# Designing a nanobody against a DUF1844 protein

The target is a DUF1844 domain-containing protein from an Actinomycetes bacterium.

Target sequence: MTNIEETPQDEPFADGDEVDALRRELADADPGVVISNHCYGLFELAAVYLSEMPPRLNAAQVAIDALAALVETMGDRLGEAQVPLNEALAQLRLAWVQLSAVPSPDPKSGAATEGTSEVAPD

Starting nanobody, numbered sequentially along the chain: QVQLQESGGGLVQAGGSLRLSCAASGRTDDIYAMGWFRQAPGKEREFVAAVYWRIGITYNADSVKGRFTISRDNAKNTVSLQMNSLKPEDTAVYYCAASTDYSWRNEDDIYWGQGTQVTVSS

Computed backbone of the complex, before any changes:
């Protein structure tokens, strides 16, 4: 415990300051703009899940469903973000389908080349 | 350590087109996203477009939507920005960027190219 400074306390202070600044900005902002930013957060979350090796398809679906619900419910109250968020949703849905259809190598045949070295497992 | 090398900038008349390229080298296995930012004289650097590297999902700033298209070539570790219908306000230094985090918020995880000048004359 002595010299291994994995302690999380040093990092939370910087994050806490950014969180406090964000909270003040949210309190003053137009609700449609605030919700649009949350929608972009859900888009980012889904993209992260889909980018994992292997893809986290179930987790991505949760984020995609949440994004879809907000975009559909908010409609034109999203203002200028409505069109780009609908485009983002379409991209996520396509990527999800494409990743869910990727065939895995058949281990029984042994012909699949799975020997790709992964230096970044997590 | 990711190294980024831009190319393709130059002088073009309004209404014209340019294609920027950026090649990534070094520890590219850790890249989650690549993109382009730009900085006009006297202005802050602003986001232009990005692609989530593994899954190919793209997103653009509103100011360039419909005119700029980002694309990737995973085999060459390159990202390109096709810029059509250029306007004088697109004049800026364009920077390639790569993030090894899932967001653009942590400066320690963002790698920048040297920048390439794009000048759009009227």
């Amino acid at each position: 415990m002595t010299n291994i400074e994995e302690t999380p306390q040093d990092e939370p202070f910087a994050d806490g300051d950014e969180v406090d600044a964000l909270r003040r900005e949210l309190a003053d902002a137009d609700p449609g703009v605030v919700i649009s930013n949350h929608c972009y957060g859900l888009f980012e979350l889904a993209a992260v899940y889909l980018s994992e090796m292997p893809p986290r398809l179930n987790a991505a679906q949760v984020a995609i469903d949440a994004l879809a619900a907000l975009v559909e419910t908010m409609g034109d109250r999203l203002g200028e973000a409505q069109v780009p968020l609908n485009e983002a949703l379409a991209q996520l849905r396509l990527a999800w389908v494409q990743l869910s259809a990727v065939p895995s190598p058949d281990p029984k045949s042994g012909a699949a080349t799975e020997g790709t070295s992964e230096v970044a497992p997590d | 350590q990711v190294q980024l090398q831009e190319s393709g900038g130059g002088l073009v008349q309004a209404g014209g087109s340019l294609r920027l390229s950026c090649a990534a080298s070094g520890r590219t296995d850790d890249i989650y996203a690549m993109g382009w930012f730009r900085q006009a004289p006297g202005k802050e650097r602003e986001f232009v477009a990005a692609v989530y590297w593994r899954i190919g999902i793209t997103y653009n700033a509103d100011s360039v939507k419909g005119r700029f298209t980002i694309s990737r070539d995973n085999a060459k570790n390159t990202v390109s920005l096709q810029m059509n219908s250029l306007k004088p306000e697109d004049t800026a230094v364009y920077y390639c960027a790569a993030s090894t985090d899932y967001s653009w918020r942590n400066e320690d995880d963002i790698y920048w190219g040297q920048g390439t000048q794009v000048t759009v004359s009227s």

Every structure and binding outcome here comes from computation, and none has been measured.

## CDR1 and the target's Val48

Does changing the binder's tyrosine 32 to phenylalanine make it a worse binder than the starting design?

Prediction: No, it binds better. Tyr32 only grazes the target's Ser51, whereas Phe32 rests against both Val48 and Ser51, and the binder shifts its pose. Losing the hydroxyl may let the ring settle more easily beside the nonpolar valine. This becomes the best design so far.

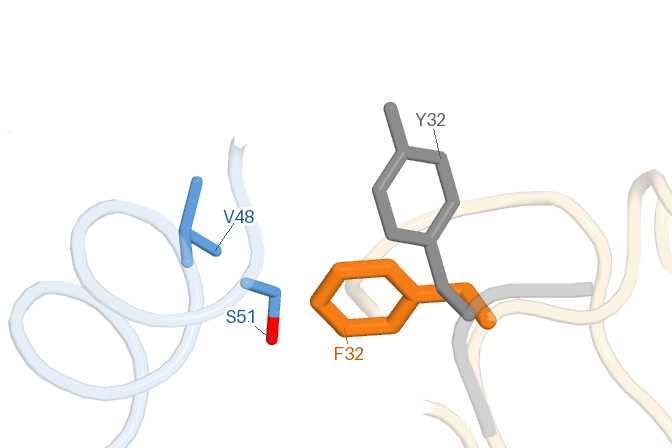
Tyrosine 32 to phenylalanine beside Val48 and Ser51, with the old side chain in gray, the new one in orange and target residues in blue. These views use one predicted model apiece and draw its polar contacts as dashes; the discussion ignores those that don't recur across predictions.

Is changing phenylalanine 32 to valine enhancing, neutral or detrimental for affinity?

Prediction: Strongly detrimental. The ring lies against the target's Val48 and Ser51, but with valine the binder has no reliable placement. Valine is also hydrophobic, so reach or ring shape probably matters. Phe32 stays.

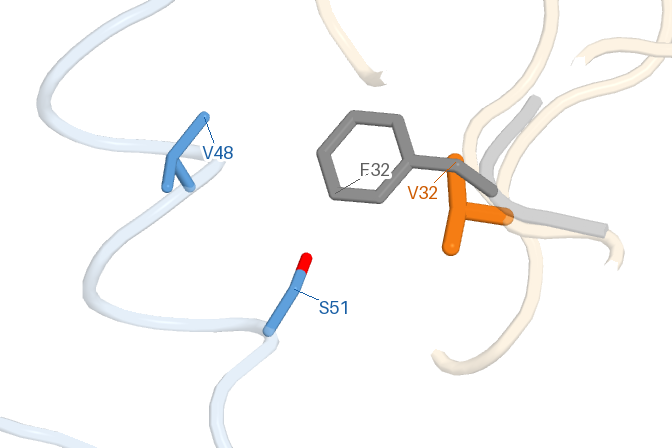
Phenylalanine 32 to valine, laid onto the earlier pose, near the target's Val48 and Ser51.

## CDR2 along the target's helices

How does changing the binder's arginine 54 to leucine rank against the best design so far?

Prediction: Far below it. Arg54 hydrogen-bonds to the backbone of the target's Ser51 and lies against Met53 in a loop. Leucine could suit a methionine neighbor, but its side chain cannot make that hydrogen bond, which may be why no dependable pose emerges. Arg54 stays.

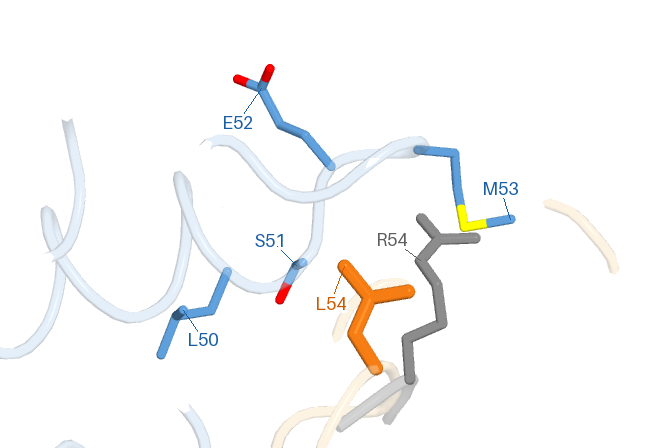
Arginine 54 to leucine, laid onto the earlier pose, near the target's Leu50, Ser51, Glu52 and Met53.

Does changing tyrosine 52 to asparagine, together with threonine 58 to serine, cost any binding?

Prediction: Yes, a great deal. The binder's Tyr52 covers the target's Phe43 and Ala47, while the backbone of Thr58 hydrogen-bonds to the target's Gln91. With both changed, the pose is uncertain. Losing the ring is a plausible cause, but the two effects cannot be separated. Neither change is kept.

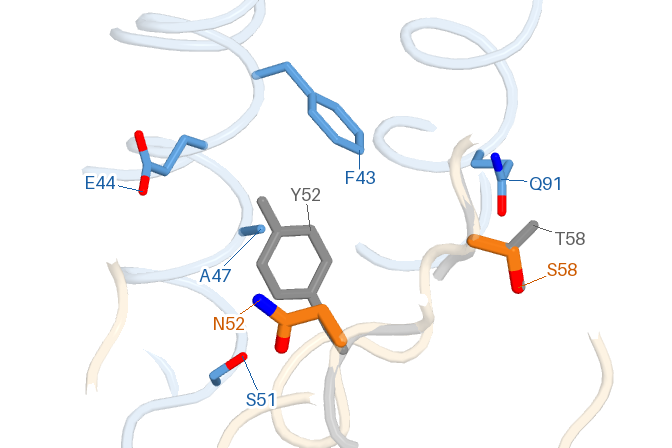
Tyrosine 52 to asparagine and threonine 58 to serine, laid onto the earlier pose, near the target's Phe43, Glu44, Ala47, Ser51 and Gln91.

Does changing the binder's isoleucine 57 to valine raise binding?

Prediction: It does. Ile57 touches the target's Phe43, Gln91, Leu92 and Ala95. Val57 retains only Phe43 and Gln91, and the pose shifts. Lost contacts do not explain a gain, though the shorter side chain may let the rest of the loop sit more comfortably. Val57 is carried forward.

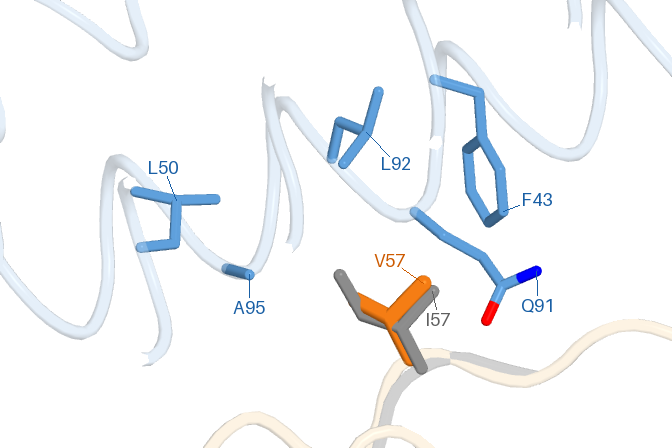
Isoleucine 57 to valine among the target's Phe43, Leu50, Gln91, Leu92 and Ala95.

## The contacts at the target's Val48 and Phe43

Does changing tyrosine 102 to threonine, in the binder's CDR3, improve binding?

Prediction: Yes, it is an improvement. Both residues touch the target's Val48, so the contacts do not reveal why. Threonine may simply fit more neatly, offering a methyl group to the valine while keeping a polar hydroxyl. Thr102 joins the best design so far.

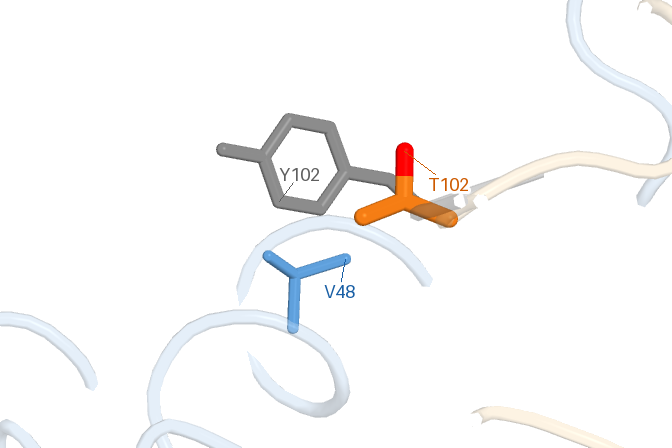
Tyrosine 102 to threonine beside the target's Val48.

Is the nanobody a worse binder after changing tyrosine 59 to glutamine in CDR2?

Prediction: Yes, much worse. Tyr59 leans on the target's Phe43, and with glutamine the complex cannot be modelled convincingly. A flexible polar side chain is probably a poor substitute for one ring meeting another. Tyr59 stays.

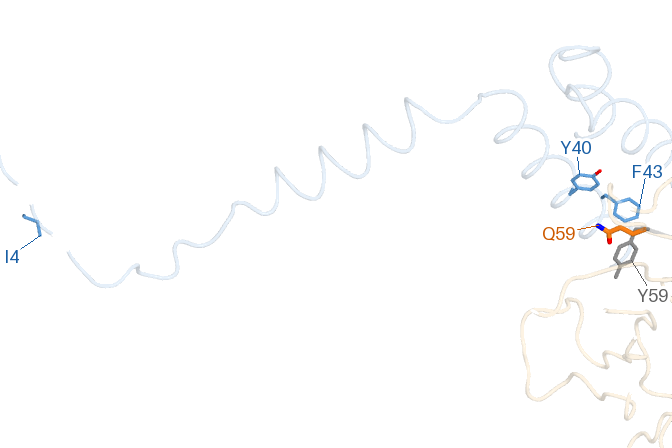
Tyrosine 59 to glutamine near the target's Ile4, Tyr40 and Phe43.

How would you classify changing the binder's threonine 102 to leucine: enhancing, neutral or detrimental?

Prediction: Detrimental, by a wide margin. Leucine might seem a natural partner for the target's Val48, yet the pose becomes unreliable. Size alone cannot explain this, because the larger tyrosine is tolerated. Tyrosine and threonine both carry a hydroxyl, so some polarity may help here. Thr102 stays.

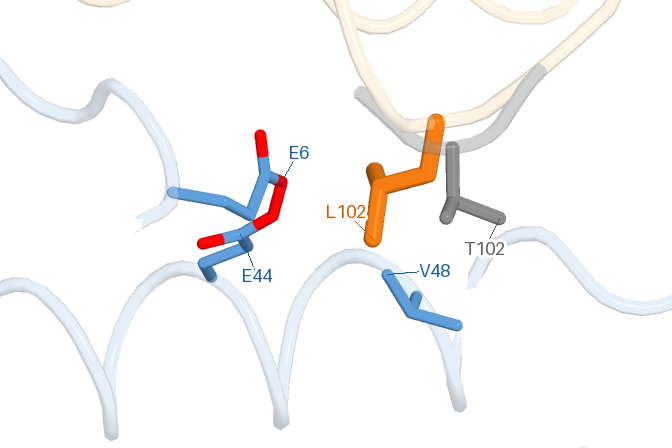
Threonine 102 to leucine, laid onto the earlier pose, near the target's Glu6, Glu44 and Val48.

## CDR2 and the target's Ala47 to Met53

Where does changing the binder's tyrosine 52 to phenylalanine rank relative to the best design so far?

Prediction: Below it. Phe52 meets the target's Phe43 and Ala47 just as Tyr52 does. The hydroxyl therefore seems useful, although the contacts do not show how. A swap that helps at one position, as this one does at 32, need not help at another. Tyr52 stays.

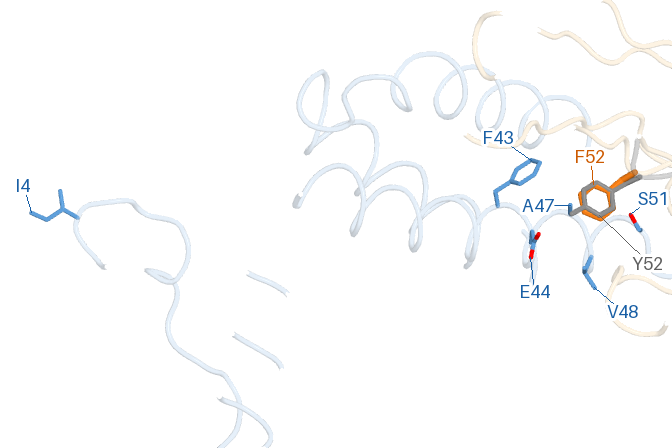
Tyrosine 52 to phenylalanine near the target's Ile4, Phe43, Glu44, Ala47, Val48 and Ser51.

Is any binding lost by changing the binder's arginine 54 to lysine?

Prediction: Yes, the loss is large. Lysine keeps the positive charge but, like leucine, yields no trustworthy pose. Arginine's reach and flat, hydrogen-bonding tip may be what let it engage the target's Ser51 backbone while lying against Met53. Arg54 is retained.

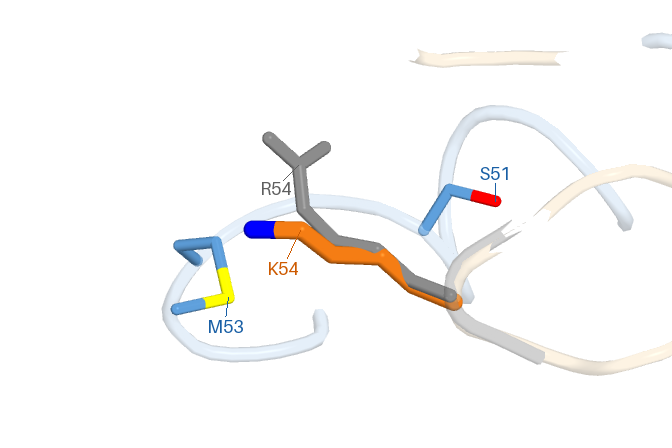
Arginine 54 to lysine, laid onto the earlier pose, near the target's Ser51 and Met53.

Does binding rise on changing the binder's isoleucine 55 to valine?

Prediction: It doesn't; it falls sharply. Ile55 nestles against the target's Ala47 and Leu50, and removing a single carbon leaves the pose in doubt. Unlike position 57, this one seems to need isoleucine's full length to fill its hydrophobic site. Ile55 stays.

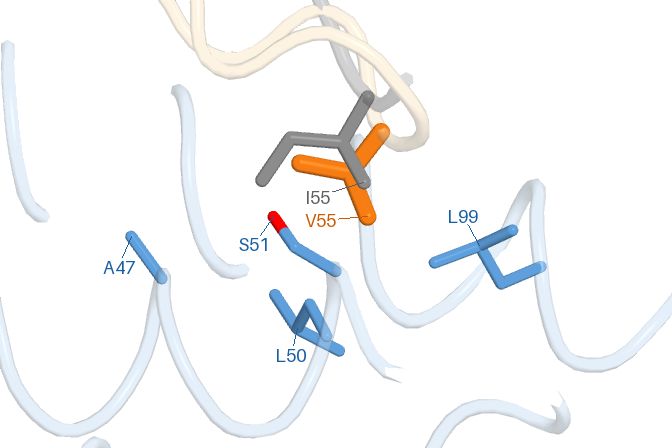
Isoleucine 55 to valine, laid onto the earlier pose, near the target's Ala47, Leu50, Ser51 and Leu99.

## Across the three binder loops

Is it an improvement to change alanine 33 to lysine in CDR1 together with serine 99 to threonine in CDR3?

Prediction: Yes, binding improves. Neither position touches the target consistently, before or after, so contacts offer no explanation. An indirect effect on loop shape is possible, and neither change can be credited alone. Both are carried forward.

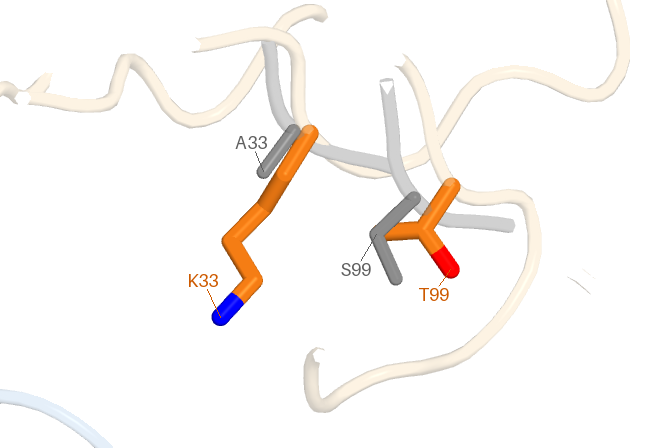
Alanine 33 to lysine and serine 99 to threonine, with no target residue close enough to be drawn.

Does changing the binder's tyrosine 59 to histidine make it a worse binder?

Prediction: Yes, it binds worse. His59 keeps the contact with the target's Phe43 and adds Tyr40 as the pose shifts, but the extra contact brings no net benefit. Since histidine supports a pose and glutamine does not, a ring seems important, with tyrosine's larger one fitting better. Tyr59 stays.

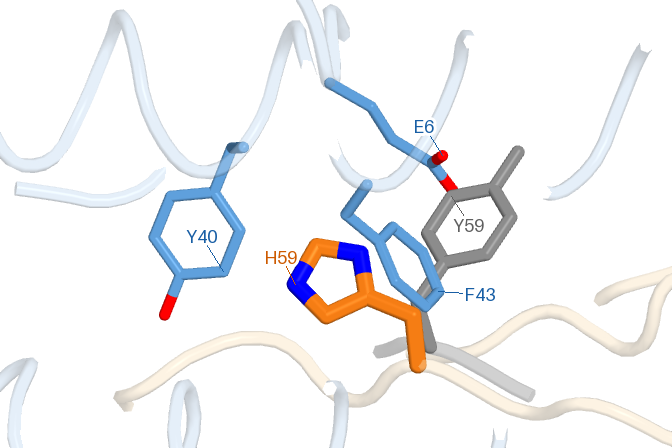
Tyrosine 59 to histidine near the target's Glu6, Tyr40 and Phe43.

Is the effect of changing the binder's isoleucine 55 to lysine enhancing, neutral or detrimental?

Prediction: Severely detrimental. The contacts with the target's Ala47 and Leu50 give way to an uncertain pose. Lysine has the length that valine lacks, but it would bring a charge onto a nonpolar surface, which is probably costly. Ile55 is retained.

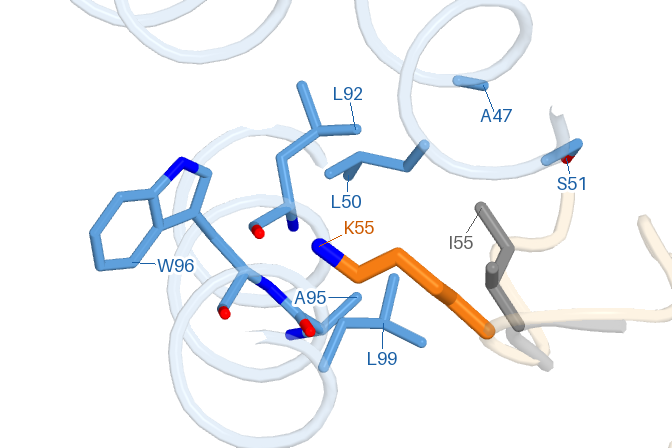
Isoleucine 55 to lysine, laid onto the earlier pose, near the target's Ala47, Leu50, Ser51, Leu92, Ala95, Trp96 and Leu99.

How should changing the binder's tyrosine 52 to arginine be ranked against the best design so far?

Prediction: Far below it, with no credible pose. A flexible, charged side chain probably cannot cover the target's Phe43 and Ala47 as a ring does. Of the residues tried here, only the aromatic ones support a pose. Tyr52 stays.

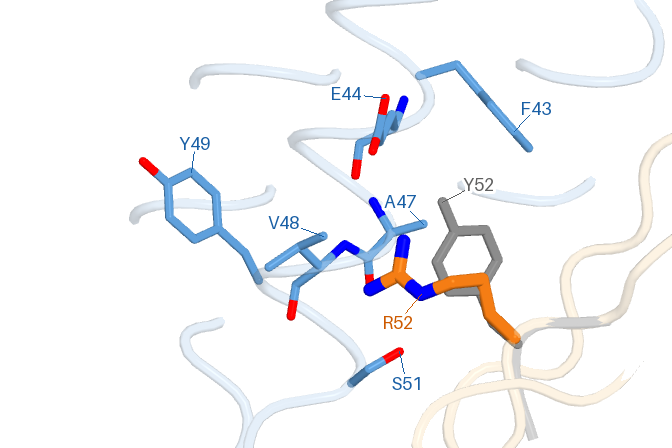
Tyrosine 52 to arginine, laid onto the earlier pose, near the target's Phe43, Glu44, Ala47, Val48, Tyr49 and Ser51.

## What this target wants from a binder

The best design overall carries Phe32, Lys33, Val57, Thr99 and Thr102. It is predicted to bind far better than the starting nanobody, and its interface is modelled with confidence.

Final sequence: QVQLQESGGGLVQAGGSLRLSCAASGRTDDIFKMGWFRQAPGKEREFVAAVYWRIGVTYNADSVKGRFTISRDNAKNTVSLQMNSLKPEDTAVYYCAATTDTSWRNEDDIYWGQGTQVTVSS

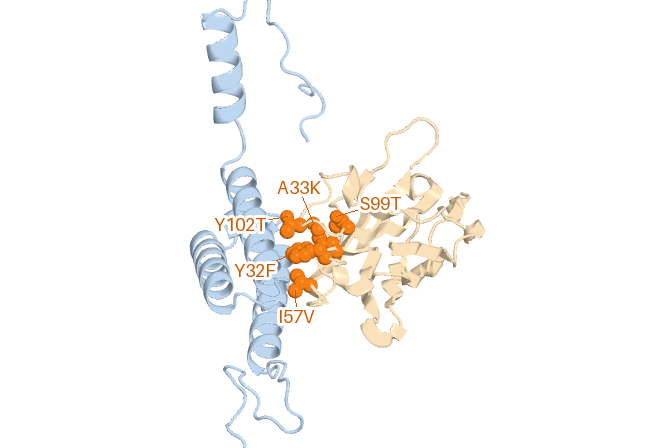
The whole final complex, with the target in pale blue, the binder in pale orange and side chains that differ from the start as orange spheres.

The predictions favor a binder that covers the target's helical patch of Phe43, Ala47, Val48 and Leu50, mostly with CDR2. On the binder, they favor tyrosines at 52 and 59 against Phe43, isoleucine at 55 against Ala47 and Leu50, and the shorter valine at 57. Val48 is best met by phenylalanine at 32 and the small, polar threonine at 102. Lys33 and Thr99 are favored as a pair, without steady target contact.

Hydrogen bonds complete the modelled interface, from the binder's Arg54 to the target's Ser51 backbone and from Thr58 to the target's Gln91. The framework's Lys65 touches the target's Pro84 in place of its initial salt bridge to Glu87, but that position is untested.

The predictions argue against removing the rings at 32, 52 or 59, shortening or charging position 55, replacing Arg54 even with lysine, and putting leucine at 102. Throughout, they favor the fit of each side chain to its site over simply adding contacts or hydrophobicity.